Q: How does a nanobody grip a protein surface where greasy side chains lie among charged ones, when burying the first kind risks stripping water from the second?

A: That is the problem at this site on holo-[acyl-carrier-protein] synthase from Alphaproteobacteria. Every structure and binding outcome discussed here comes from a predictive model, with nothing measured.

Q: These are the two chains, each numbered sequentially, without an antibody numbering scheme.

Target: MILGIGTDIVNIDRIGKIYNKFPHRFAHRILSTQEEVIYGQFQNNEQKIRYLAKRFAAKEAFVKALGIGMGDISFRDISILNDARGKPYIKFAKTIEFNMELSISDEHDYAVAFVVLWA

Starting nanobody: QVQLVESGGGLVQAGGSLRLSCAASGIKFRLSEFAWYRQDPGKQRALVARINLFGITSYDDSVKGRFTISRDNAKNTVHLQMNSLKPEDTAVYYCNARLHGSEEEYWGQGTQVTVSS

Folding the sequences together gives this model.
């Protein structure tokens, strides 16, 4: 039974403009500690900007799927990680009894994320 | 038949604590959202706290930091821990339930909380 659905589309150029103005502050506000370690390994700004755009879209989609906003939850409480085959998944600080699935896709100009919560 | 039975109300001095309980039956508890409301005599019921099926909570500003809503899916109970109680918290407290995705609400009979100076 589907309990929640969320989607978000992000313009990568717009993320790039925010990144260029606030390169450390923006990343710190969006990324979990675990994601900051991964983020720190990227060599160039294009990789960093695309990583941020995909994480922002995924976290927005997840919050929308939860259905009542974040309450006391920050984006830093959410980790968007990849398994050994590169499939993205959600790790959330609070235990959720239900199943979660995430898909992320991107093109030159946009990143899109889709989250389903089900039982 | 859906039933919500509140307990744990009573008389307490200002600064004290109470723990309210709501036992729910006849509803798919794990798929339901719950709330506590309170009502002063002659006034409308006001939202105090909410908890959805994912465990996400929200609070009225007047109780934030003092009250905690929680749910126990194993026991089909919802709780309101009320700390640092003030005379302004005096009211009848009602448990509210809604099945996720439904507009149909269910109410308990209420439990009186009285906070004396």
């Amino acid at each position: 039974m589907i309990l929640g659905i969320g989607t978000d589309i992000v313009n990568i150029d717009r993320i790039g403009k925010i990144y260029n103005k606030f390169p450390h502050r923006f990343a710190h506000r969006i990324l979990s500690t675990q994601e900051e370690v991964i983020y720190g390994q990227f060599q160039n700004n294009e990789q960093k900007i695309r990583y941020l755009a995909k994480r922002f879209a995924a976290k927005e989609a997840f919050v929308k799927a939860l259905g009542i906003g974040m309450g006391d939850i920050s984006f830093r409480d959410i980790s968007i990680l990849n398994d050994a085959r590169g499939k993205p998944y959600i790790k959330f600080a609070k235990t959720i009894e239900f199943n979660m699935e995430l898909s992320i896709s991107d093109e030159h100009d946009y990143a899109v994320a889709f989250v389903v919560l089900w039982a | 038949q859906v039933q919500l039975v509140e307990s744990g109300g009573g008389l307490v001095q200002a600064g004290g604590s109470l723990r309210l309980s709501c036992a729910a039956s006849g509803i798919k508890f794990r798929l339901s959202e719950f709330a506590w409301y309170r009502q002063d005599p002659g006034k409308q019921r006001a939202l105090v706290a909410r908890i959805n099926l994912f465990g996400i909570t929200s609070y009225d500003d007047s109780v934030k930091g003092r009250f905690t809503i929680s749910r126990d899916n194993a026991k089909n109970t919802v709780h309101l821990q009320m700390n640092s109680l003030k005379p302004e918290d005096t009211a009848v407290y009602y448990c509210n339930a809604r099945l996720h995705g439904s507009e149909e609400e269910y109410w308990g009979q209420g439990t009186q909380v009285t906070v004396s100076s």

The first step changes the binder's isoleucine 56 to leucine, in CDR2. What happens?

A: The starting design has no reliable placement on the target, so Ile56 has no known partners. The variant ranks lower and is dropped. It also lacks a dependable pose, leaving no contacts to explain the difference.

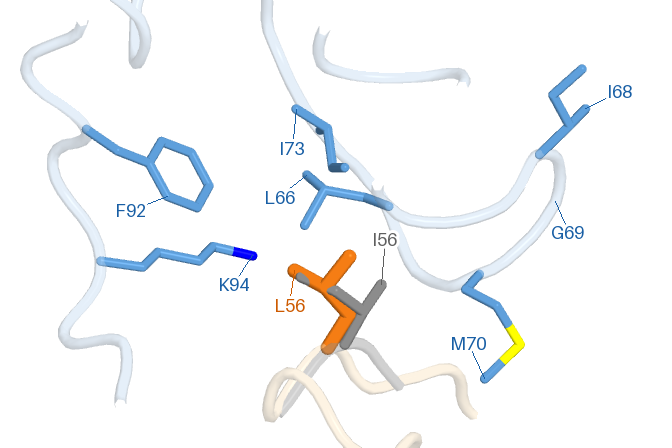
Isoleucine 56 to leucine near target Leu66, Ile73 and Phe92, with the old side chain gray, the new one orange and target residues blue. Throughout, dashed lines are the polar contacts of just the one model drawn; the description keeps to bonds found in a majority of the models.

Q: What about leucine 31 to methionine, in CDR1?

A: Leu31 likewise has no contacts that can be trusted. Methionine comes out behind in the prediction, so the starting design remains the current lead. The complex is still too uncertain to suggest why.

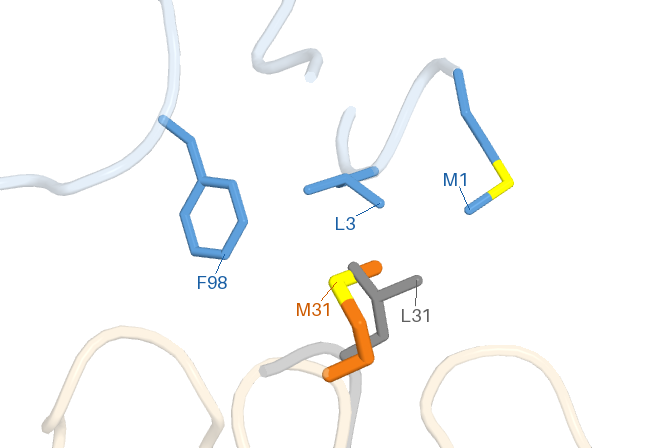
Leucine 31 to methionine, with target Met1, Leu3 and Phe98.

Q: And arginine 30 to lysine, leucine 31 to phenylalanine and glycine 55 to asparagine together?

A: None of the old residues has an established partner. The modelled interface improves, and this becomes the current lead. A defined pose appears: Lys30 rests against target Phe98, while Phe31 lies among target Met1, Leu3, Phe98 and Ala119. Asn55 makes a hydrogen bond from its backbone to target Lys94 and another to the backbone of target Thr95. A broad aromatic ring plausibly suits that nonpolar patch, but this step cannot divide the credit among the replacements.

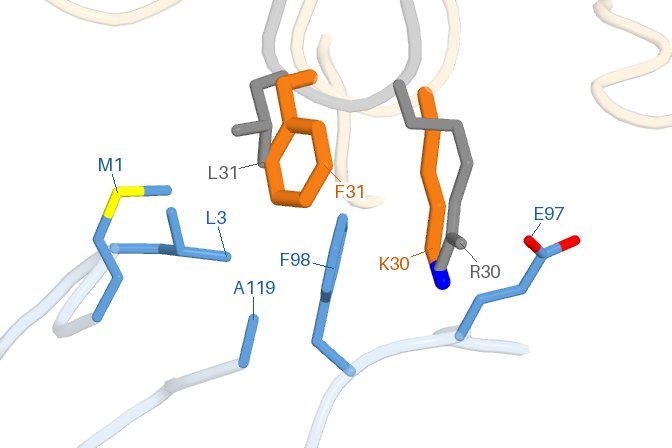
Leucine 31 to phenylalanine and arginine 30 to lysine, with target Met1, Leu3, Glu97, Phe98 and Ala119.

Q: How does the design respond to phenylalanine 31 to tyrosine, leucine 53 to glycine and threonine 57 to serine?

A: Phe31 covers the patch just described, Leu53 touches target Leu3 and Phe98, and Thr57 hydrogen-bonds to target Asp72. Predicted affinity falls sharply, and the replacements are discarded. The pose becomes uncertain. Glycine removes a nonpolar side chain and tyrosine brings a hydroxyl to a greasy surface; either could hurt, and serine cannot be cleared.

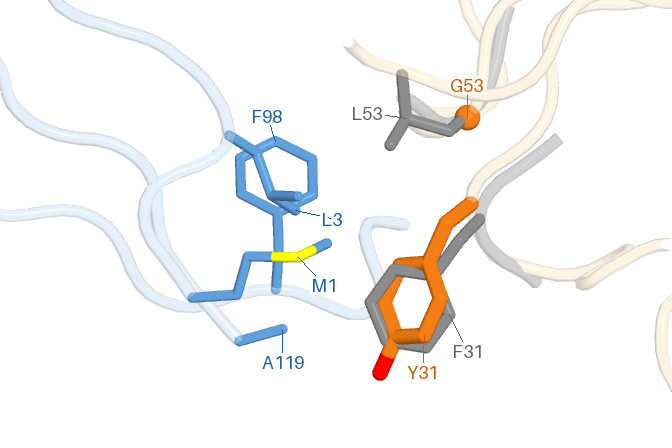
Phenylalanine 31 to tyrosine and leucine 53 to glycine, with target Met1, Leu3, Phe98 and Ala119.

Q: Suppose the only replacement is threonine 57 to aspartate.

A: That alters the residue hydrogen-bonded to target Asp72. Predicted affinity rises, and Asp57 joins the current lead. It forms a salt bridge with target Lys94, while the backbone of binder Asn55 loses its bond to that lysine. The pairing of opposite charges seems to be worth more than the hydrogen bonds given up.

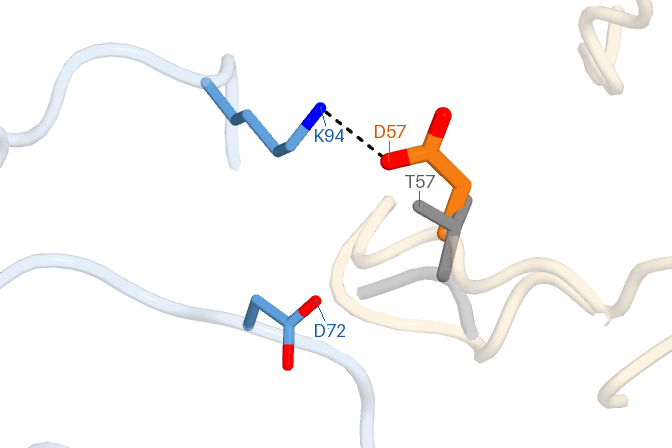
Threonine 57 to aspartate, with target Asp72 and Lys94.

Q: What does glutamate 105 to glutamine do, in CDR3?

A: Glu105 has no persistent contact with the target. The ranking is essentially unchanged, and glutamate stays. Glutamine finds no steady partner either, so this charge probably matters little to the interface.

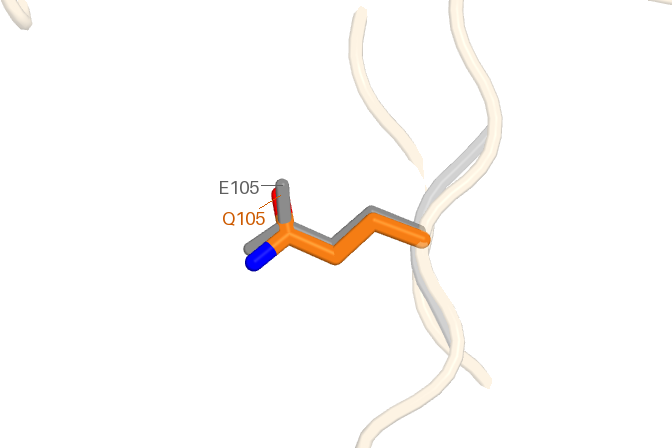
Glutamate 105 to glutamine, with no target residue near enough to draw.

Q: Take lysine 30 to methionine, asparagine 52 to histidine and phenylalanine 54 to valine.

A: Lys30 leans on target Phe98, Asn52 hydrogen-bonds to the backbone of target Leu66, and Phe54 nestles among target Leu3, Leu66, Phe98 and Leu117. The set is computed to be strongly unfavorable and is not kept. No reliable pose survives. Valine may be too small to fill the ring's space, though the other replacements could also contribute.

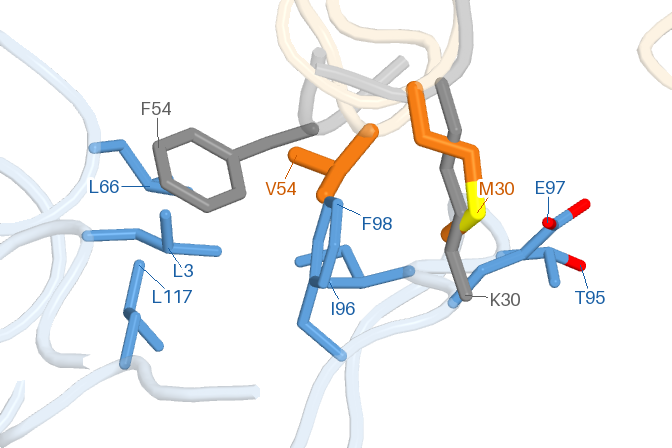
Phenylalanine 54 to valine and lysine 30 to methionine, overlaid on the earlier design's pose, with target Leu3, Leu66, Phe98 and Leu117.

Q: And isoleucine 51 to tyrosine?

A: Ile51 is in CDR2 but makes no lasting target contact. The variant ranks lower, so isoleucine stays. Tyrosine does not engage the target either, and contacts do not explain the result. This position usually points into a nanobody's core, where extra bulk might disturb the loop.

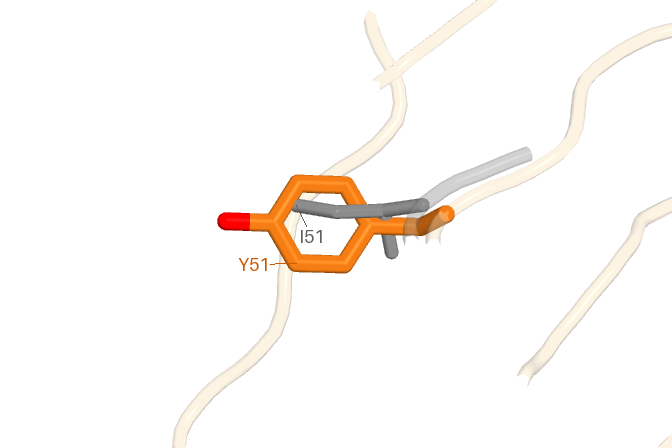
Isoleucine 51 to tyrosine, with no target residue within drawing range.

Q: What if phenylalanine 31 to leucine restores the starting residue there?

A: Phe31 reaches target Met1, Leu3, Phe98 and Ala119. The modelled interface deteriorates, and phenylalanine is retained. Leucine still meets Met1, Leu3 and Phe98 but misses Ala119. This isolates a contribution from Phe31, probably because the larger ring covers more of the patch.

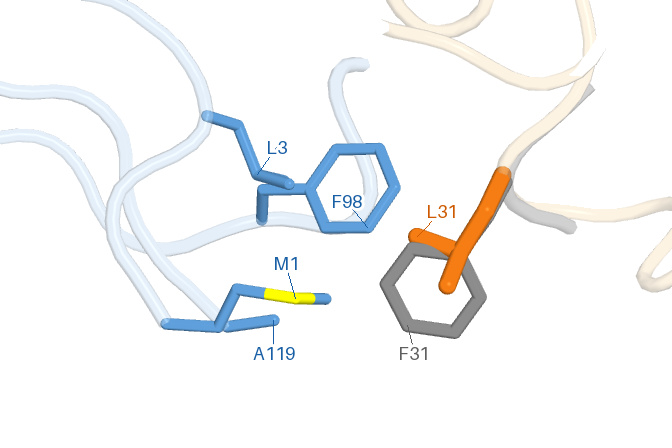
Phenylalanine 31 to leucine, with target Met1, Leu3, Phe98 and Ala119.

Q: How about lysine 30 to arginine, leucine 53 to asparagine and isoleucine 56 to phenylalanine?

A: Lys30 and Leu53 both touch target Phe98, with Leu53 also against Leu3, and Ile56 sits against target Leu66, Ile73 and Phe92. This variant comes out far behind in the prediction and is set aside. Its placement is unresolved. A polar amide at 53 may be costly to bury, and a ring at 56 may crowd its neighbours, but neither effect is isolated.

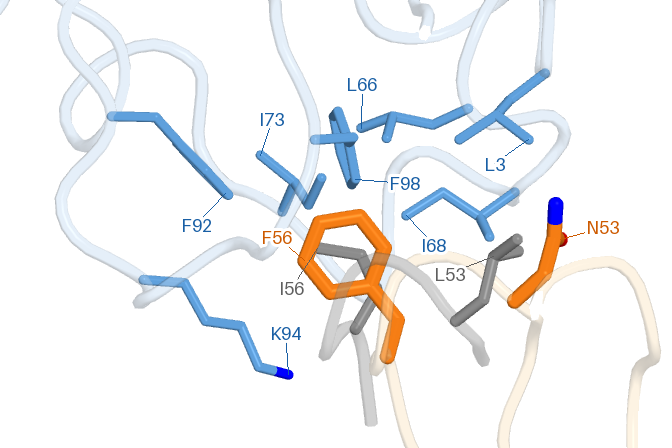
Isoleucine 56 to phenylalanine and leucine 53 to asparagine, with target Leu3, Leu66, Ile73, Phe92 and Phe98.

Q: Consider asparagine 55 to leucine, isoleucine 56 to glycine and serine 58 to lysine.

A: In the current lead, Asn55 only grazes target Lys94 and Thr95, Ser58 brushes target Met70 and Gly71, and Ile56 has the nonpolar contacts just named. There is a large fall in predicted affinity, so the lead stands. The model cannot place the variant with confidence. Removing the Ile56 side chain is a plausible cause, since glycine both forfeits packing and loosens a loop, but it does not act alone here.

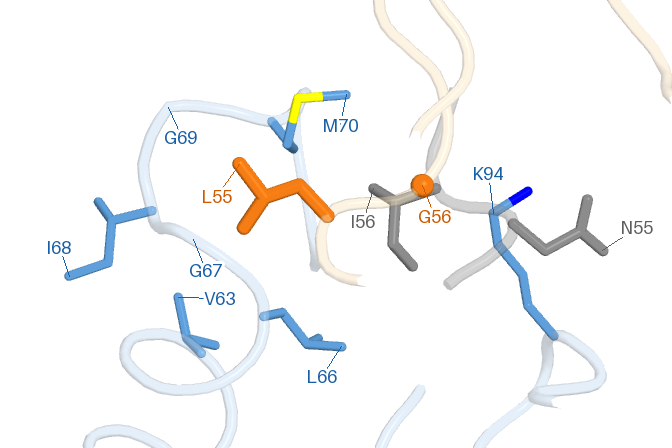
Isoleucine 56 to glycine and asparagine 55 to leucine, overlaid on the earlier design's pose, with target Leu66, Ile68, Met70 and Lys94.

Q: What comes of asparagine 52 to aspartate, leucine 53 to asparagine and asparagine 55 to tyrosine?

A: Asn52 bonds to the target's Leu66 backbone, Leu53 lies on target Leu3 and Phe98, and Asn55 lightly touches target Lys94 and Thr95. The combination ranks much lower and is abandoned, with no trustworthy pose. Every variant that gives up Leu53 has fared badly, which suggests its nonpolar bulk matters, although other replacements always accompany that loss.

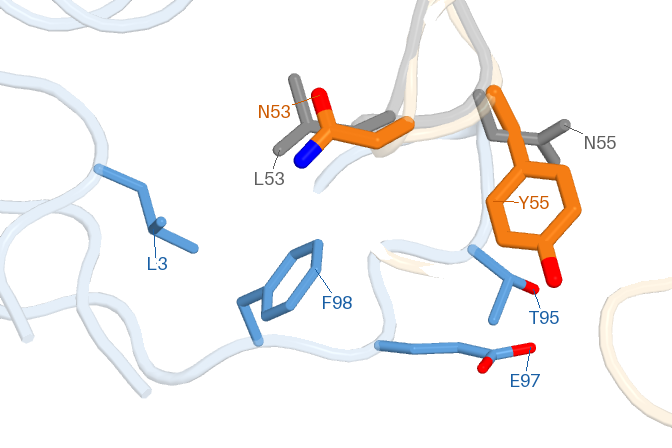
Asparagine 55 to tyrosine and leucine 53 to asparagine, overlaid on the earlier design's pose, with target Leu3, Thr95, Glu97 and Phe98.

Q: And asparagine 52 to threonine by itself?

A: This replaces the amide at the position bonded to the backbone of target Leu66. It is computed to be favorable, and Thr52 enters the current lead. Threonine loses that bond and only skims target Ile68, so its own contacts hardly explain the gain. Perhaps a compact, uncharged side chain lets the loop settle better: binder Phe54 now also reaches target Ile96, and Ile56 meets target Ile68 in place of Leu66.

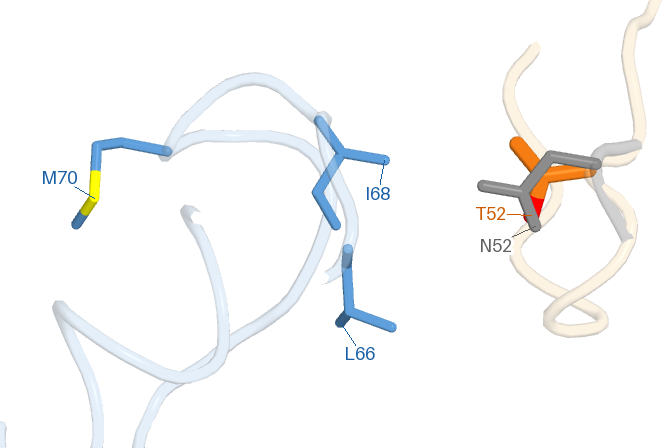
Asparagine 52 to threonine, with target Leu66, Ile68 and Met70.

Q: What about phenylalanine 54 to serine, isoleucine 56 to proline and serine 58 to glycine?

A: Phe54 is surrounded by target Leu3, Leu66, Ile96, Phe98 and Leu117. Ile56 contacts target Ile68, Ile73 and Phe92, and Ser58 just reaches target Asp72. The modelled interface deteriorates severely, and none of these is carried forward. The pose is no longer well defined. Serine probably leaves a nonpolar hollow unfilled, while proline and glycine may reshape the loop; their shares cannot be separated.

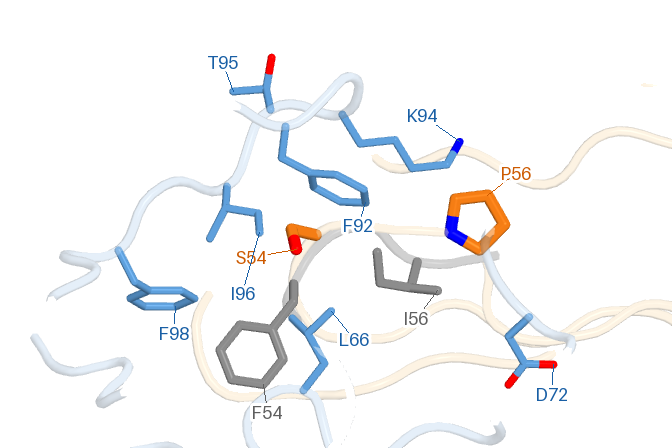
Phenylalanine 54 to serine and isoleucine 56 to proline, overlaid on the earlier design's pose, with target Leu66, Phe92, Ile96 and Phe98.

Q: What does glutamate 105 to glutamine do now that Thr52 is present?

A: Glu105 still has no regular target partner. The prediction comes out about level, and the current lead is kept. Glutamine also stays out of steady contact, again suggesting that this position is peripheral.

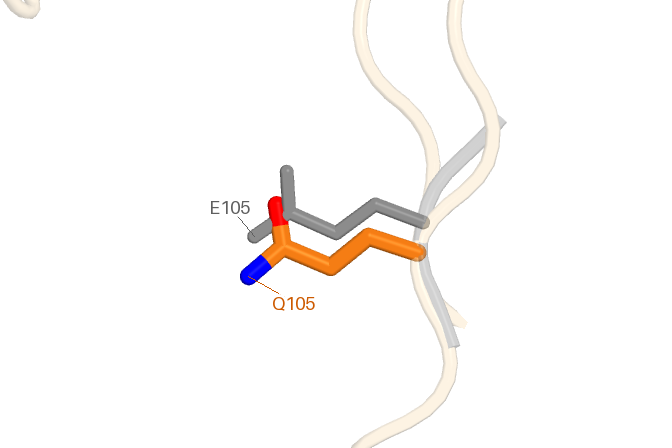
Glutamate 105 to glutamine, with no target residue close enough to show.

Q: And histidine 100 to phenylalanine, in CDR3?

A: His100 both rests on target Leu3 and hydrogen-bonds to its backbone. Predicted affinity falls, so histidine stays. Phenylalanine keeps the packing but has no ring nitrogen to make the bond, which likely explains the loss.

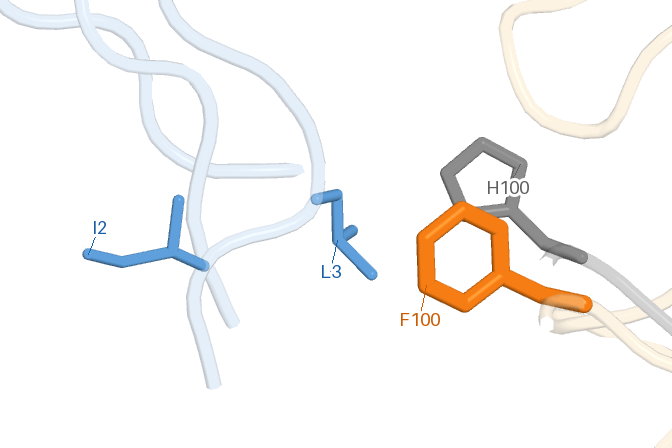
Histidine 100 to phenylalanine, with target Ile2 and Leu3.

Q: Which design is best overall?

A: The one carrying Lys30, Phe31, Thr52, Asn55 and Asp57. It ranks far higher than the start, though its predicted interface is only moderately confident.

Its sequence is: QVQLVESGGGLVQAGGSLRLSCAASGIKFKFSEFAWYRQDPGKQRALVARITLFNIDSYDDSVKGRFTISRDNAKNTVHLQMNSLKPEDTAVYYCNARLHGSEEEYWGQGTQVTVSS

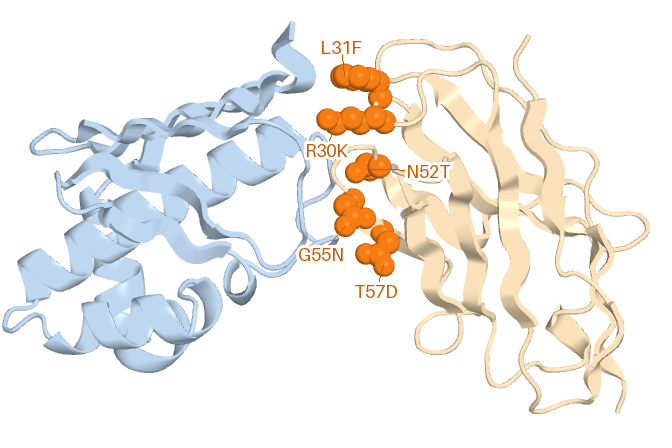
The whole final complex, with the target pale blue, the binder pale orange and side chains that differ from the start as orange spheres.

Q: So what does this target want from a binder?

A: The predictions favor a nonpolar centre, with binder Phe31, Leu53 and Phe54 gathered on target Leu3 and Phe98, and Ile56 against target Ile68, Ile73 and Phe92. The case for a ring at 31 is direct, while support for Leu53 and Phe54 rests on contacts and combined replacements.

Around that centre, they favor polar groups with specific partners: binder Asp57 for target Lys94, and His100 for the target's Leu3 backbone. The final model also has hydrogen bonds from binder Asn55 to the target's Thr95 backbone, from Lys30 to its Glu97 backbone, and from framework Asn73 to Glu97. At 52, threonine is preferred to asparagine despite the lost bond.

The predictions argue against shrinking the nonpolar anchors or making them polar, putting tyrosine at 51, and trading the hydrogen bond at 100 for packing alone.